The target is a bacterial protein containing a DUF3363 domain, and the sequence shown may cover only one domain of it.

Target sequence: MRSDGATWLDRRLVHGETADLAPAGFGQQVREAMDQRREHHIEQRDATRNRDGRIFYRRNLLATLREREVARAGAEMAEGKALPFRAAKDGESVSGKFTGTVQITSGKFAIVEKAHEFTLVPWRPVIDRQLGREVMGVVQGGSVSWQLGRQRGLGL

The binder is a minibinder of 93 residues.

Starting design: SKAERLAEEIIRRMGGGLDFDEVIRKMDSMDEDELKELESLLARQILEFKELLKVFTGPEARREVRRYIRILERAIKAAKRAERRKERERKRR

Here is the predicted structure of the unmutated complex.
Amino acid sequence: MRSDGATWLDRRLVHGETADLAPAGFGQQVREAMDQRREHHIEQRDATRNRDGRIFYRRNLLATLREREVARAGAEMAEGKALPFRAAKDGESVSGKFTGTVQITSGKFAIVEKAHEFTLVPWRPVIDRQLGREVMGVVQGGSVSWQLGRQRGLGL
Amino acid sequence: SKAERLAEEIIRRMGGGLDFDEVIRKMDSMDEDELKELESLLARQILEFKELLKVFTGPEARREVRRYIRILERAIKAAKRAERRKERERKRR
């Protein structure tokens, strides 16, 4: 398992959720996949195995994996759009046209396009009403505070 | 949220004991935004299970994951139907 996204396996690894898996069949396959995923994280230096055999995952691993997956998805989309992708940072204002969504293993993301770039930000159901329209919000803690009811005139 | 609780219940019980009629009844108590959120959570879980299919080699394990994906797809279709009913009711005023 070499996915960059925060996965169901990564949540189980970080939270130690292995005790309920059967020793054969589906449970065995899940256990084997978790082992491969653990070794992958060690290879990427996102986890370490100490002398006692215990595994320690880097702080914020799930968020880091999500960021990596979003960046990869954005870069792939940029090729098709002929428009560069720019990652949005926590606390940053985002604005532009809401043109669609993309579903990846880290979650659902809204596509916000400007004239010279686009970004991917976490999706919320409320934004769907604005499909094809200009939107504005602030990225906060893995979500977006959208300002959807506050339309301002375009006085020039 | 109602969407997170129902998604968790579906995922927890899809291995056995899932009462799909109860799931549909719970969807009827949700609004359009909650149903959209539920759909996105279930779709995310489908993608995660598709990643498992890339590494699973046993035919029995692969069959089990495909069964889970079908249950999640069925739940998404039901949520979309419920969402469309809520939309029609709102617009029919």
């Amino acid at each position: 398992m070499r996915s960059d996204g925060a996965t169901w396996l990564d949540r189980r690894l970080v939270h130690g959720e292995t005790a309920d898996l059967a020793p054969a069949g589906f449970g065995q396959q899940v256990r084997e996949a978790m082992d491969q995923r653990r070794e992958h994280h060690i290879e990427q230096r996102d986890a370490t195995r100490n002398r006692d055999g215990r595994i320690f995952y880097r702080r914020n691993l799930l968020a880091t994996l999500r960021e990596r997956e979003v960046a990869r998805a954005g870069a792939e989309m940029a090729e098709g759009k002929a428009l560069p992708f720019r990652a949005a940072k926590d606390g940053e204002s985002v604005s532009g046209k809401f043109t669609g969504t993309v579903q990846i293993t880290s979650g659902k993301f809204a596509i916000v396009e400007k004239a010279h770039e686009f970004t991917l930000v976490p999706w919320r159901p409320v934004i769907d009403r604005q499909l094809g329209r200009e939107v504005m919000g602030v990225v906060q803690g893995g979500s977006v505070s959208w300002q959807l009811g506050r339309q301002r005139g375009l006085g020039l | 949220s109602k969407a997170e609780r129902l998604a968790e219940e579906i995922i927890r019980r899809m291995g056995g004991g899932l009462d799909f009629d109860e799931v549909i009844r719970k969807m009827d108590s949700m609004d359009e935004d909650e149903l959209k959120e539920l759909e996105s959570l279930l779709a995310r879980q489908i993608l995660e299970f598709k990643e498992l299919l890339k590494v699973f080699t046993g035919p029995e394990a692969r069959r089990e994951v495909r069964r889970y994906i079908r249950i999640l797809e069925r739940a998404i279709k039901a949520a979309k139907r419920a969402e469309r009913r809520k939309e029609r009711e709102r617009k029919r005023r």

The site on the target combines a helix bearing W8, L9 and R11, a helical patch around F26, Q29 and V30, a stretch of strand and loop from Q103 to K108, and a region running from W123 to R129. The binder meets it with its third helix, its fourth helix and the loop between them. Every structure and binding outcome here is computed, and nothing has been measured. Each design is made from the running best, initially the starting design, and compared with it.

## Design 1: L47R

What happens when L47R puts a charged side chain on the binder's third helix? The design ranks about the same as the start.

The leucine rests against the target's Q103 and I104. Arginine stays against Q103 and hydrogen bonds to it, but gives up I104. Elsewhere, the binder's R44 gains a hydrogen bond to the backbone of target A6, while the binder's K36 loses its contacts with target W123 and D128. Gains and losses may cancel, with arginine's long carbon chain partly standing in for leucine. The starting design remains the running best.

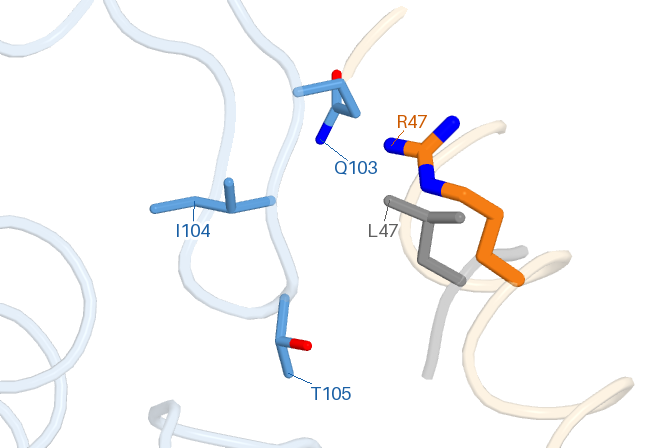
L47R beside target Q103, I104 and T105, with the old side chain in gray, the new one in orange and the target's residues in blue. Each close-up shows one of several predicted models, with close polar atoms joined by dashes; a bond that most other predictions lack is treated as absent in the text.

## Design 2: Q45V+L47T

How does the third helix respond to Q45V+L47T? This design is expected to be a far weaker binder.

Beforehand, the binder's Q45 only grazes target W8 and R11, while L47 lies against target Q103 and I104. Afterward, the binder cannot be placed reliably, so there are no new contacts to interpret. Valine and threonine both branch close to the backbone and tend to suit helices poorly, and threonine has less reach than leucine. Either substitution could be responsible, and neither is kept.

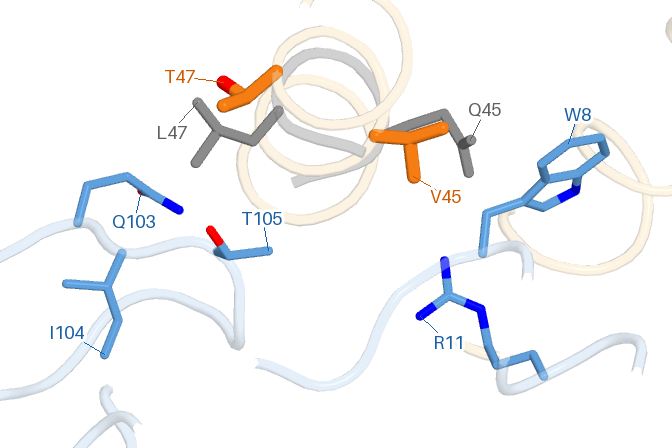
Q45V+L47T with target W8, R11, Q103, I104 and T105.

## Design 3: F56D

What does F56D do in the loop between the binder's third and fourth helices? The substitution is computed to be unfavorable.

The phenylalanine lies against target F26, Q29 and V30, whereas aspartate finds no lasting partner. The binder's L52 also leaves target W8 and L9 for F26, which the binder's F49 now touches too. A short, charged side chain probably cannot cover this largely nonpolar patch, and the neighboring residues shift as a result. The starting design stays in place.

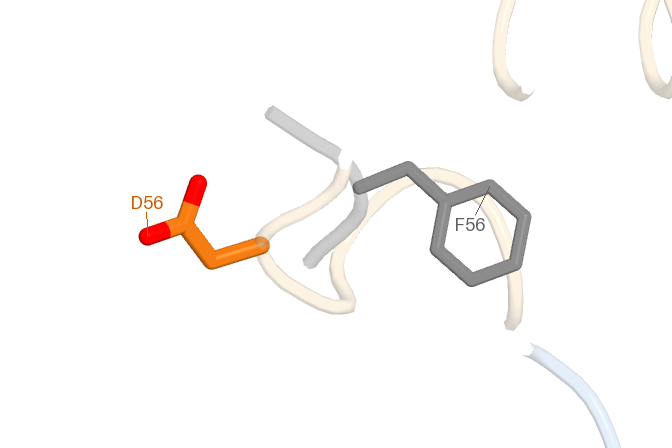
F56D, with the old binder laid onto the new pose and no target residue near enough to be drawn.

## Design 4: E48Q

Does it matter if E48Q turns an acid on the third helix into an amide? The design comes out ahead in the prediction.

The glutamate touches target T7 and W8, hydrogen bonds to the W8 backbone and forms a salt bridge with R11. Glutamine gives up the salt bridge but keeps the other contacts, adds hydrogen bonds to the backbones of target A6 and T105, and settles against T105. The binder's R44 loses its own bond to the T105 backbone, and its Q45 comes to rest on target W8.

An amide can donate hydrogen bonds as well as accept them, while a charged carboxylate can only accept. That likely makes glutamine the better match for a spot lined with backbone groups. E48Q is carried forward as the running best.

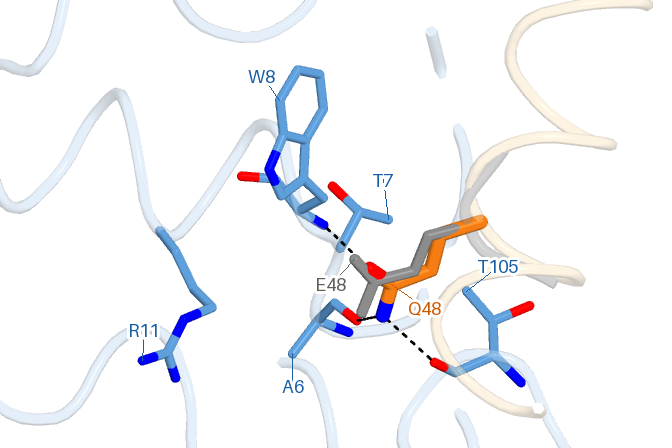
E48Q among target A6, T7, W8, R11 and T105.

## Design 5: F56L+Y68R

What follows when F56L+Y68R replaces aromatic residues in the loop and the fourth helix? The result is a better predicted binder than the running best.

At binder position 56, phenylalanine touches target F26, Q29 and V30, while leucine retains only Q29. At position 68, arginine lies against target F26, as tyrosine does. The backbone of the binder's G58 also gains a hydrogen bond to Q29.

A smaller nonpolar residue may let the loop sit more comfortably, and arginine can present a long, flat-ended side chain to an aromatic ring. Because the substitutions arrive together, neither can be given the credit. Both join E48Q in the running best.

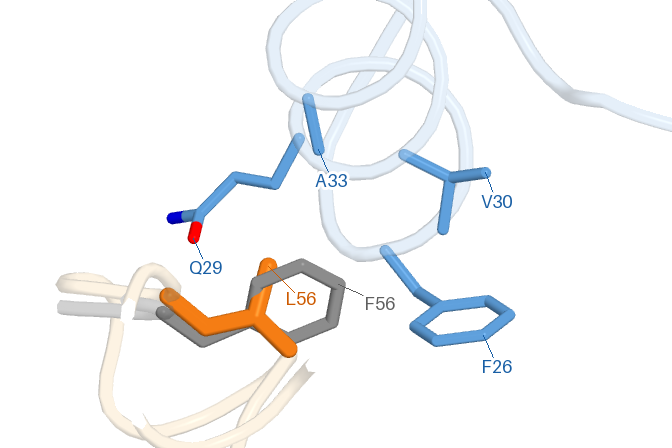
The F56L substitution with target F26, Q29, V30 and A33.

## Design 6: L47Q+R68L

How does L47Q+R68L fare, with a substitution in each of the two contacting helices? It ranks far worse.

In the running best, L47 lies against target Q103, I104 and T105, and R68 against target F26. Glutamine only brushes the leucine's partners, and the new leucine at 68 makes no consistent contact. The binder's A43, Q45 and Q48 also lose touch with target Q103, W8 and T105, respectively.

Glutamine may offer too little nonpolar surface, and leucine may be too short to reach F26, but their effects cannot be separated. The pair is dropped.

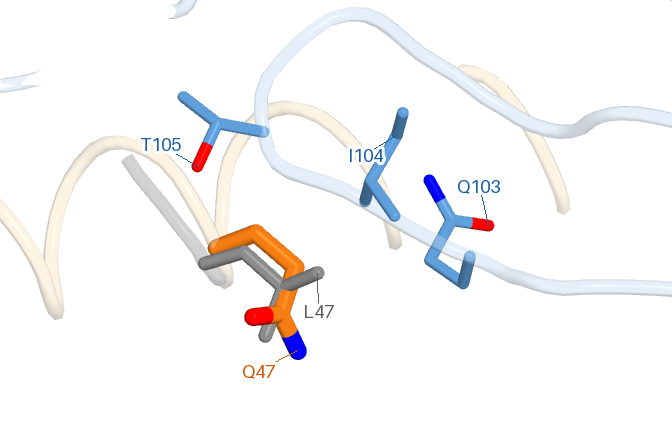
The L47Q substitution beside target Q103, I104 and T105.

## Design 7: L56M

What is the effect of L56M in the binder's loop? Predicted binding is essentially unchanged.

Leucine touches only target Q29, while methionine reaches F26 and V30 as well. Meanwhile, the binder's Q48 no longer rests against target T105. Both side chains are nonpolar and similar in size, which probably makes them interchangeable here, and touching more of the patch brings no evident benefit. The running best keeps L56.

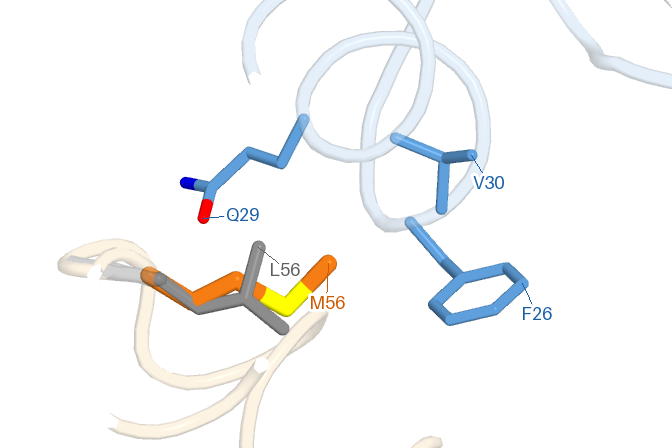
L56M with target F26, Q29 and V30.

## Design 8: D33N

How does D33N, which removes a charge early in the third helix, affect the design? It comes out about level in the prediction.

The aspartate sits against target P125 and forms a salt bridge with R129. Asparagine preserves the P125 contact without the bridge. A charge pair at the edge of an interface competes with water, which may explain why this one seems to contribute so little. D33 is retained.

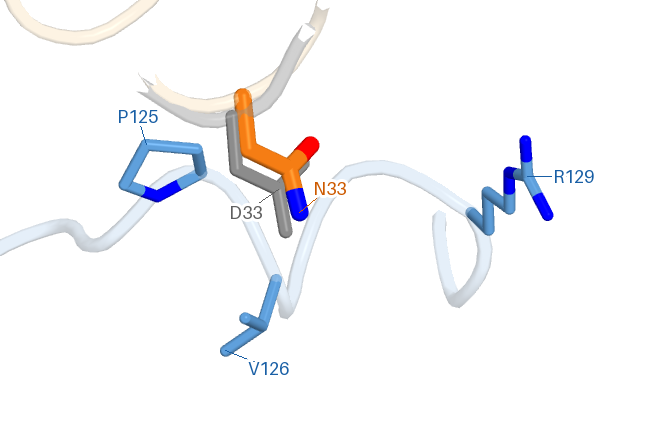
D33N near target P125, V126 and R129.

## Design 9: E64W

What comes of placing an aromatic ring on the fourth helix with E64W? The substitution is computed to be strongly unfavorable.

Glutamate and tryptophan both touch target F26, so the ring gains no new partner. The losses appear on the third helix, where the binder's Q45 leaves target W8 and Q48 loses its hydrogen bonds to the backbones of A6 and W8. The bulky ring plausibly nudges the binder out of position, disturbing contacts well away from the substitution. The running best keeps E64.

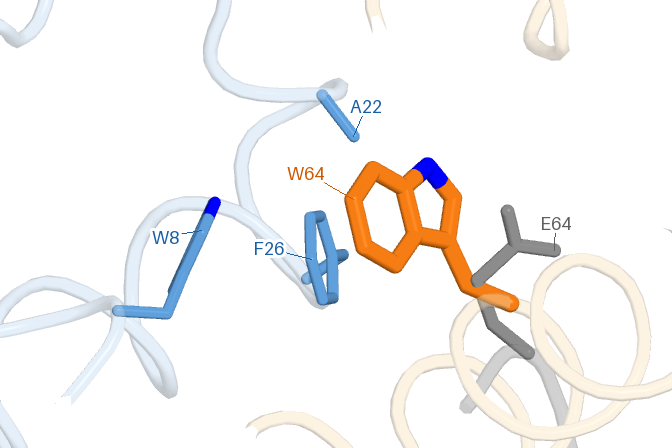
E64W with target W8, A22 and F26.

## Design 10: L47Q+R68G

Where does L47Q+R68G leave the design? It is a much poorer predicted binder.

The model finds no dependable arrangement of the complex to replace the one in which L47 meets target Q103, I104 and T105 and R68 meets F26. Glycine has no side chain to offer F26 and tends to loosen helices. However, L47Q is shared with design 6, which also falls far behind, so it could account for much of both results. Neither design isolates it, and this pair is discarded too.

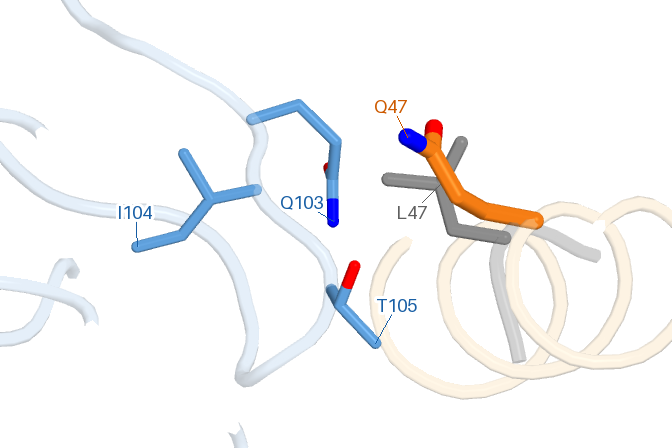
The L47Q substitution shown with target Q103, I104 and T105.

## Design 11: A61L

What happens when A61L lengthens a side chain near the start of the fourth helix? The design falls far behind in the prediction.

Leucine touches target F26 and Q29, just as alanine does, but the backbones of the binder's T57 and G58 lose their hydrogen bonds to Q29. The likely explanation is lack of room: alanine allows a close approach, and a larger side chain holds the loop away from its partner. A61 stays.

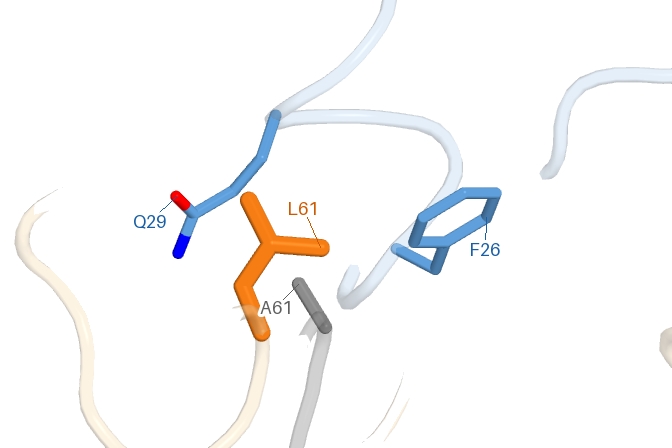
A61L beside target F26 and Q29.

## Design 12: L56Q

How does the loop take to a polar, uncharged residue in L56Q? The design is expected to be a weaker binder.

Glutamine does not maintain the leucine's contact with target Q29 or find another. As with F56D, the binder's L52 moves from target W8 and L9 to F26. The binder's E51 and V55 pick up target M1 and A33, respectively, but Q48 loses its bond to the A6 backbone.

Aspartate and glutamine both do worse than the nonpolar residues they replace, while methionine matches leucine. Position 56 therefore seems to need nonpolar character, and the running best keeps its leucine.

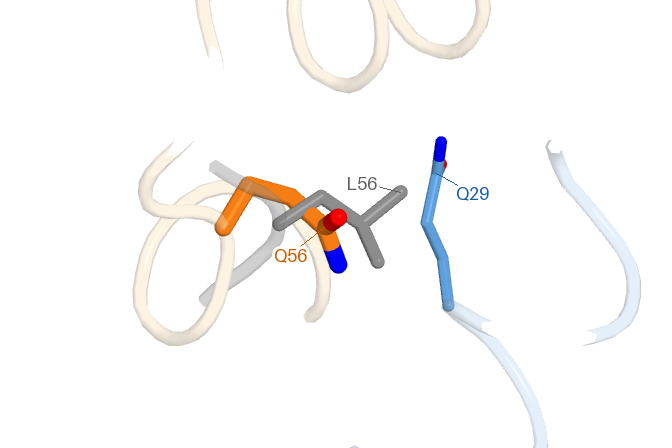
L56Q with target Q29.

## Design 13: Q45D

What does adding a negative charge to the third helix with Q45D do? The ranking hardly moves.

In the running best, the glutamine lies against target W8 and hydrogen bonds to R11. Aspartate forms a salt bridge with R11 but leaves W8. This looks like an even exchange of contact with the ring for a charge pair, and Q45 is kept.

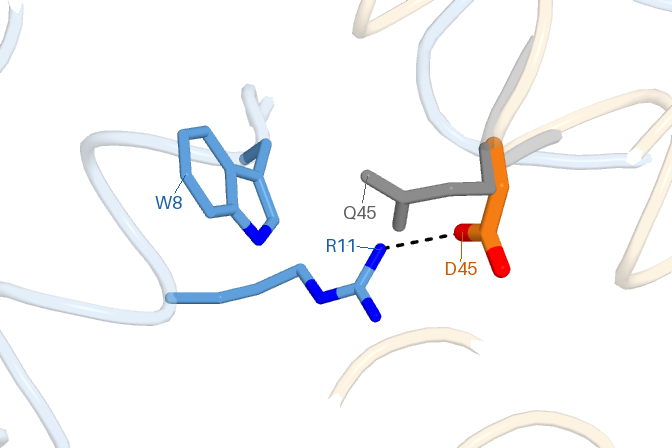
Q45D beside target W8 and R11.

## Design 14: S40H

How does the third helix fare with the larger side chain of S40H? The design ranks worse.

Serine fits against target K108 and W123, and histidine touches these plus G107. Along the same helix, however, the binder's K36 loses target W123, A43 loses Q103 and L47 loses T105. The ring may act as a wedge, making a local contact while lifting its neighbors away. The substitution is not carried forward.

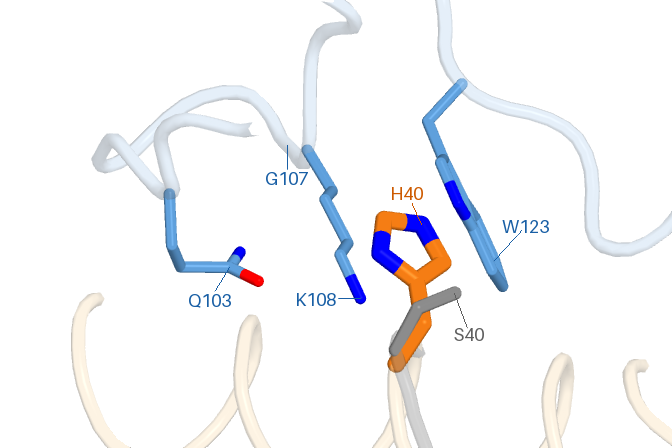
S40H with target Q103, G107, K108 and W123.

## Design 15: K36A

What is the result of trimming a lysine on the third helix with K36A? The substitution is computed to be roughly neutral.

The lysine rests against target W123 and P125 and forms a salt bridge with D128. Alanine still touches W123 and P125, though the bridge is gone. As with D33N, a charge pair at this end of the site appears dispensable when the neighboring contacts survive. The running best is unchanged.

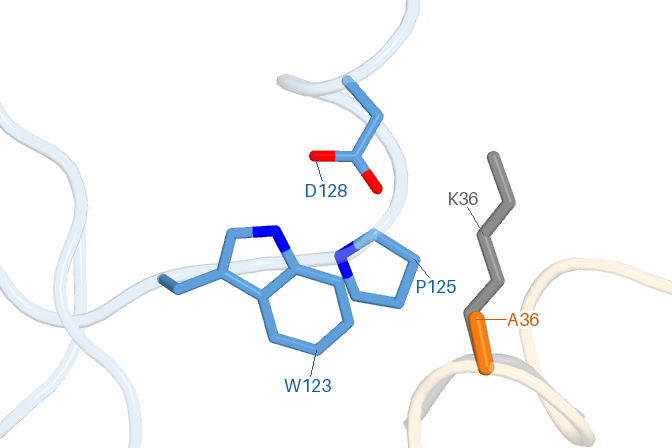
K36A near target W123, P125 and D128.

## Design 16: A61G

What happens when A61G removes a methyl group from the fourth helix? The design is expected to bind about as well as the running best.

Alanine touches target F26 and Q29. Glycine instead hydrogen bonds to Q29 through its backbone, while the binder's T57 loses its backbone bond to that residue. Together with A61L, this suggests that smallness matters more at position 61 than the methyl group's own contacts. A61 is retained.

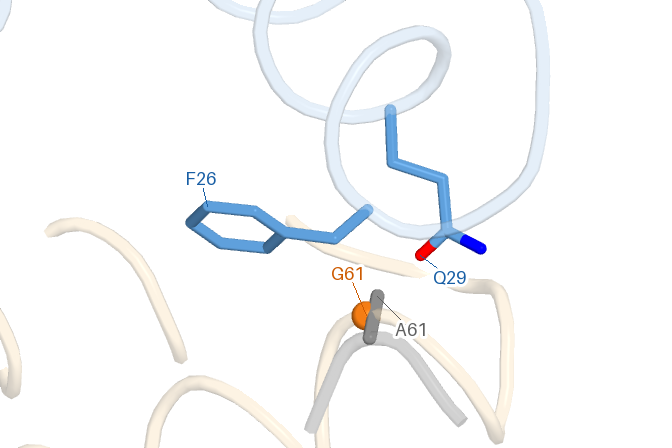
A61G beside target F26 and Q29.

## What the target wants

The best design overall is design 5, which carries E48Q+F56L+Y68R. It ranks far better than the start, and its interface is predicted with confidence.

Final design: SKAERLAEEIIRRMGGGLDFDEVIRKMDSMDEDELKELESLLARQILQFKELLKVLTGPEARREVRRRIRILERAIKAAKRAERRKERERKRR

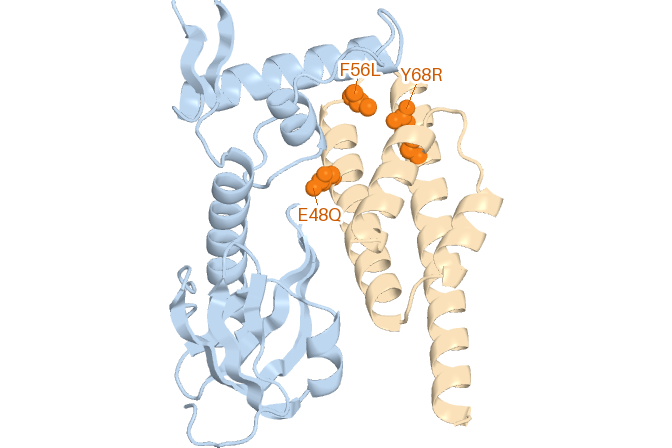
The whole final complex, with the target in pale blue, the binder in pale orange and the side chains that differ from the start as orange spheres.

On the binder's third helix, the predictions favor glutamine over glutamate at 48, where it bonds to the target backbone at A6, W8 and T105 and, in the final model, to R11. Nearby, the binder's F49 covers target W8, and L52 covers W8 and L9, though neither is varied here. Position 47, facing target Q103 to T105, accepts leucine or arginine. Threonine and glutamine there appear only in paired substitutions, all of which rank far worse.

Around target F26 and Q29, the predictions favor a nonpolar residue such as leucine or methionine at binder position 56, and alanine or glycine at 61, apparently leaving the loop backbone room to bond to Q29. Arginine at 68 belongs to the best combination, although its separate contribution is unknown.

The predictions disfavor aspartate or glutamine at 56, and added bulk in the form of histidine at 40, leucine at 61 or tryptophan at 64. Salt bridges seem to matter less: removing the one at 33 or 36, or adding one at 45, changes little. Above all, the predictions favor a close fit that preserves the hydrogen bonds made by the binder's Q48 and its loop.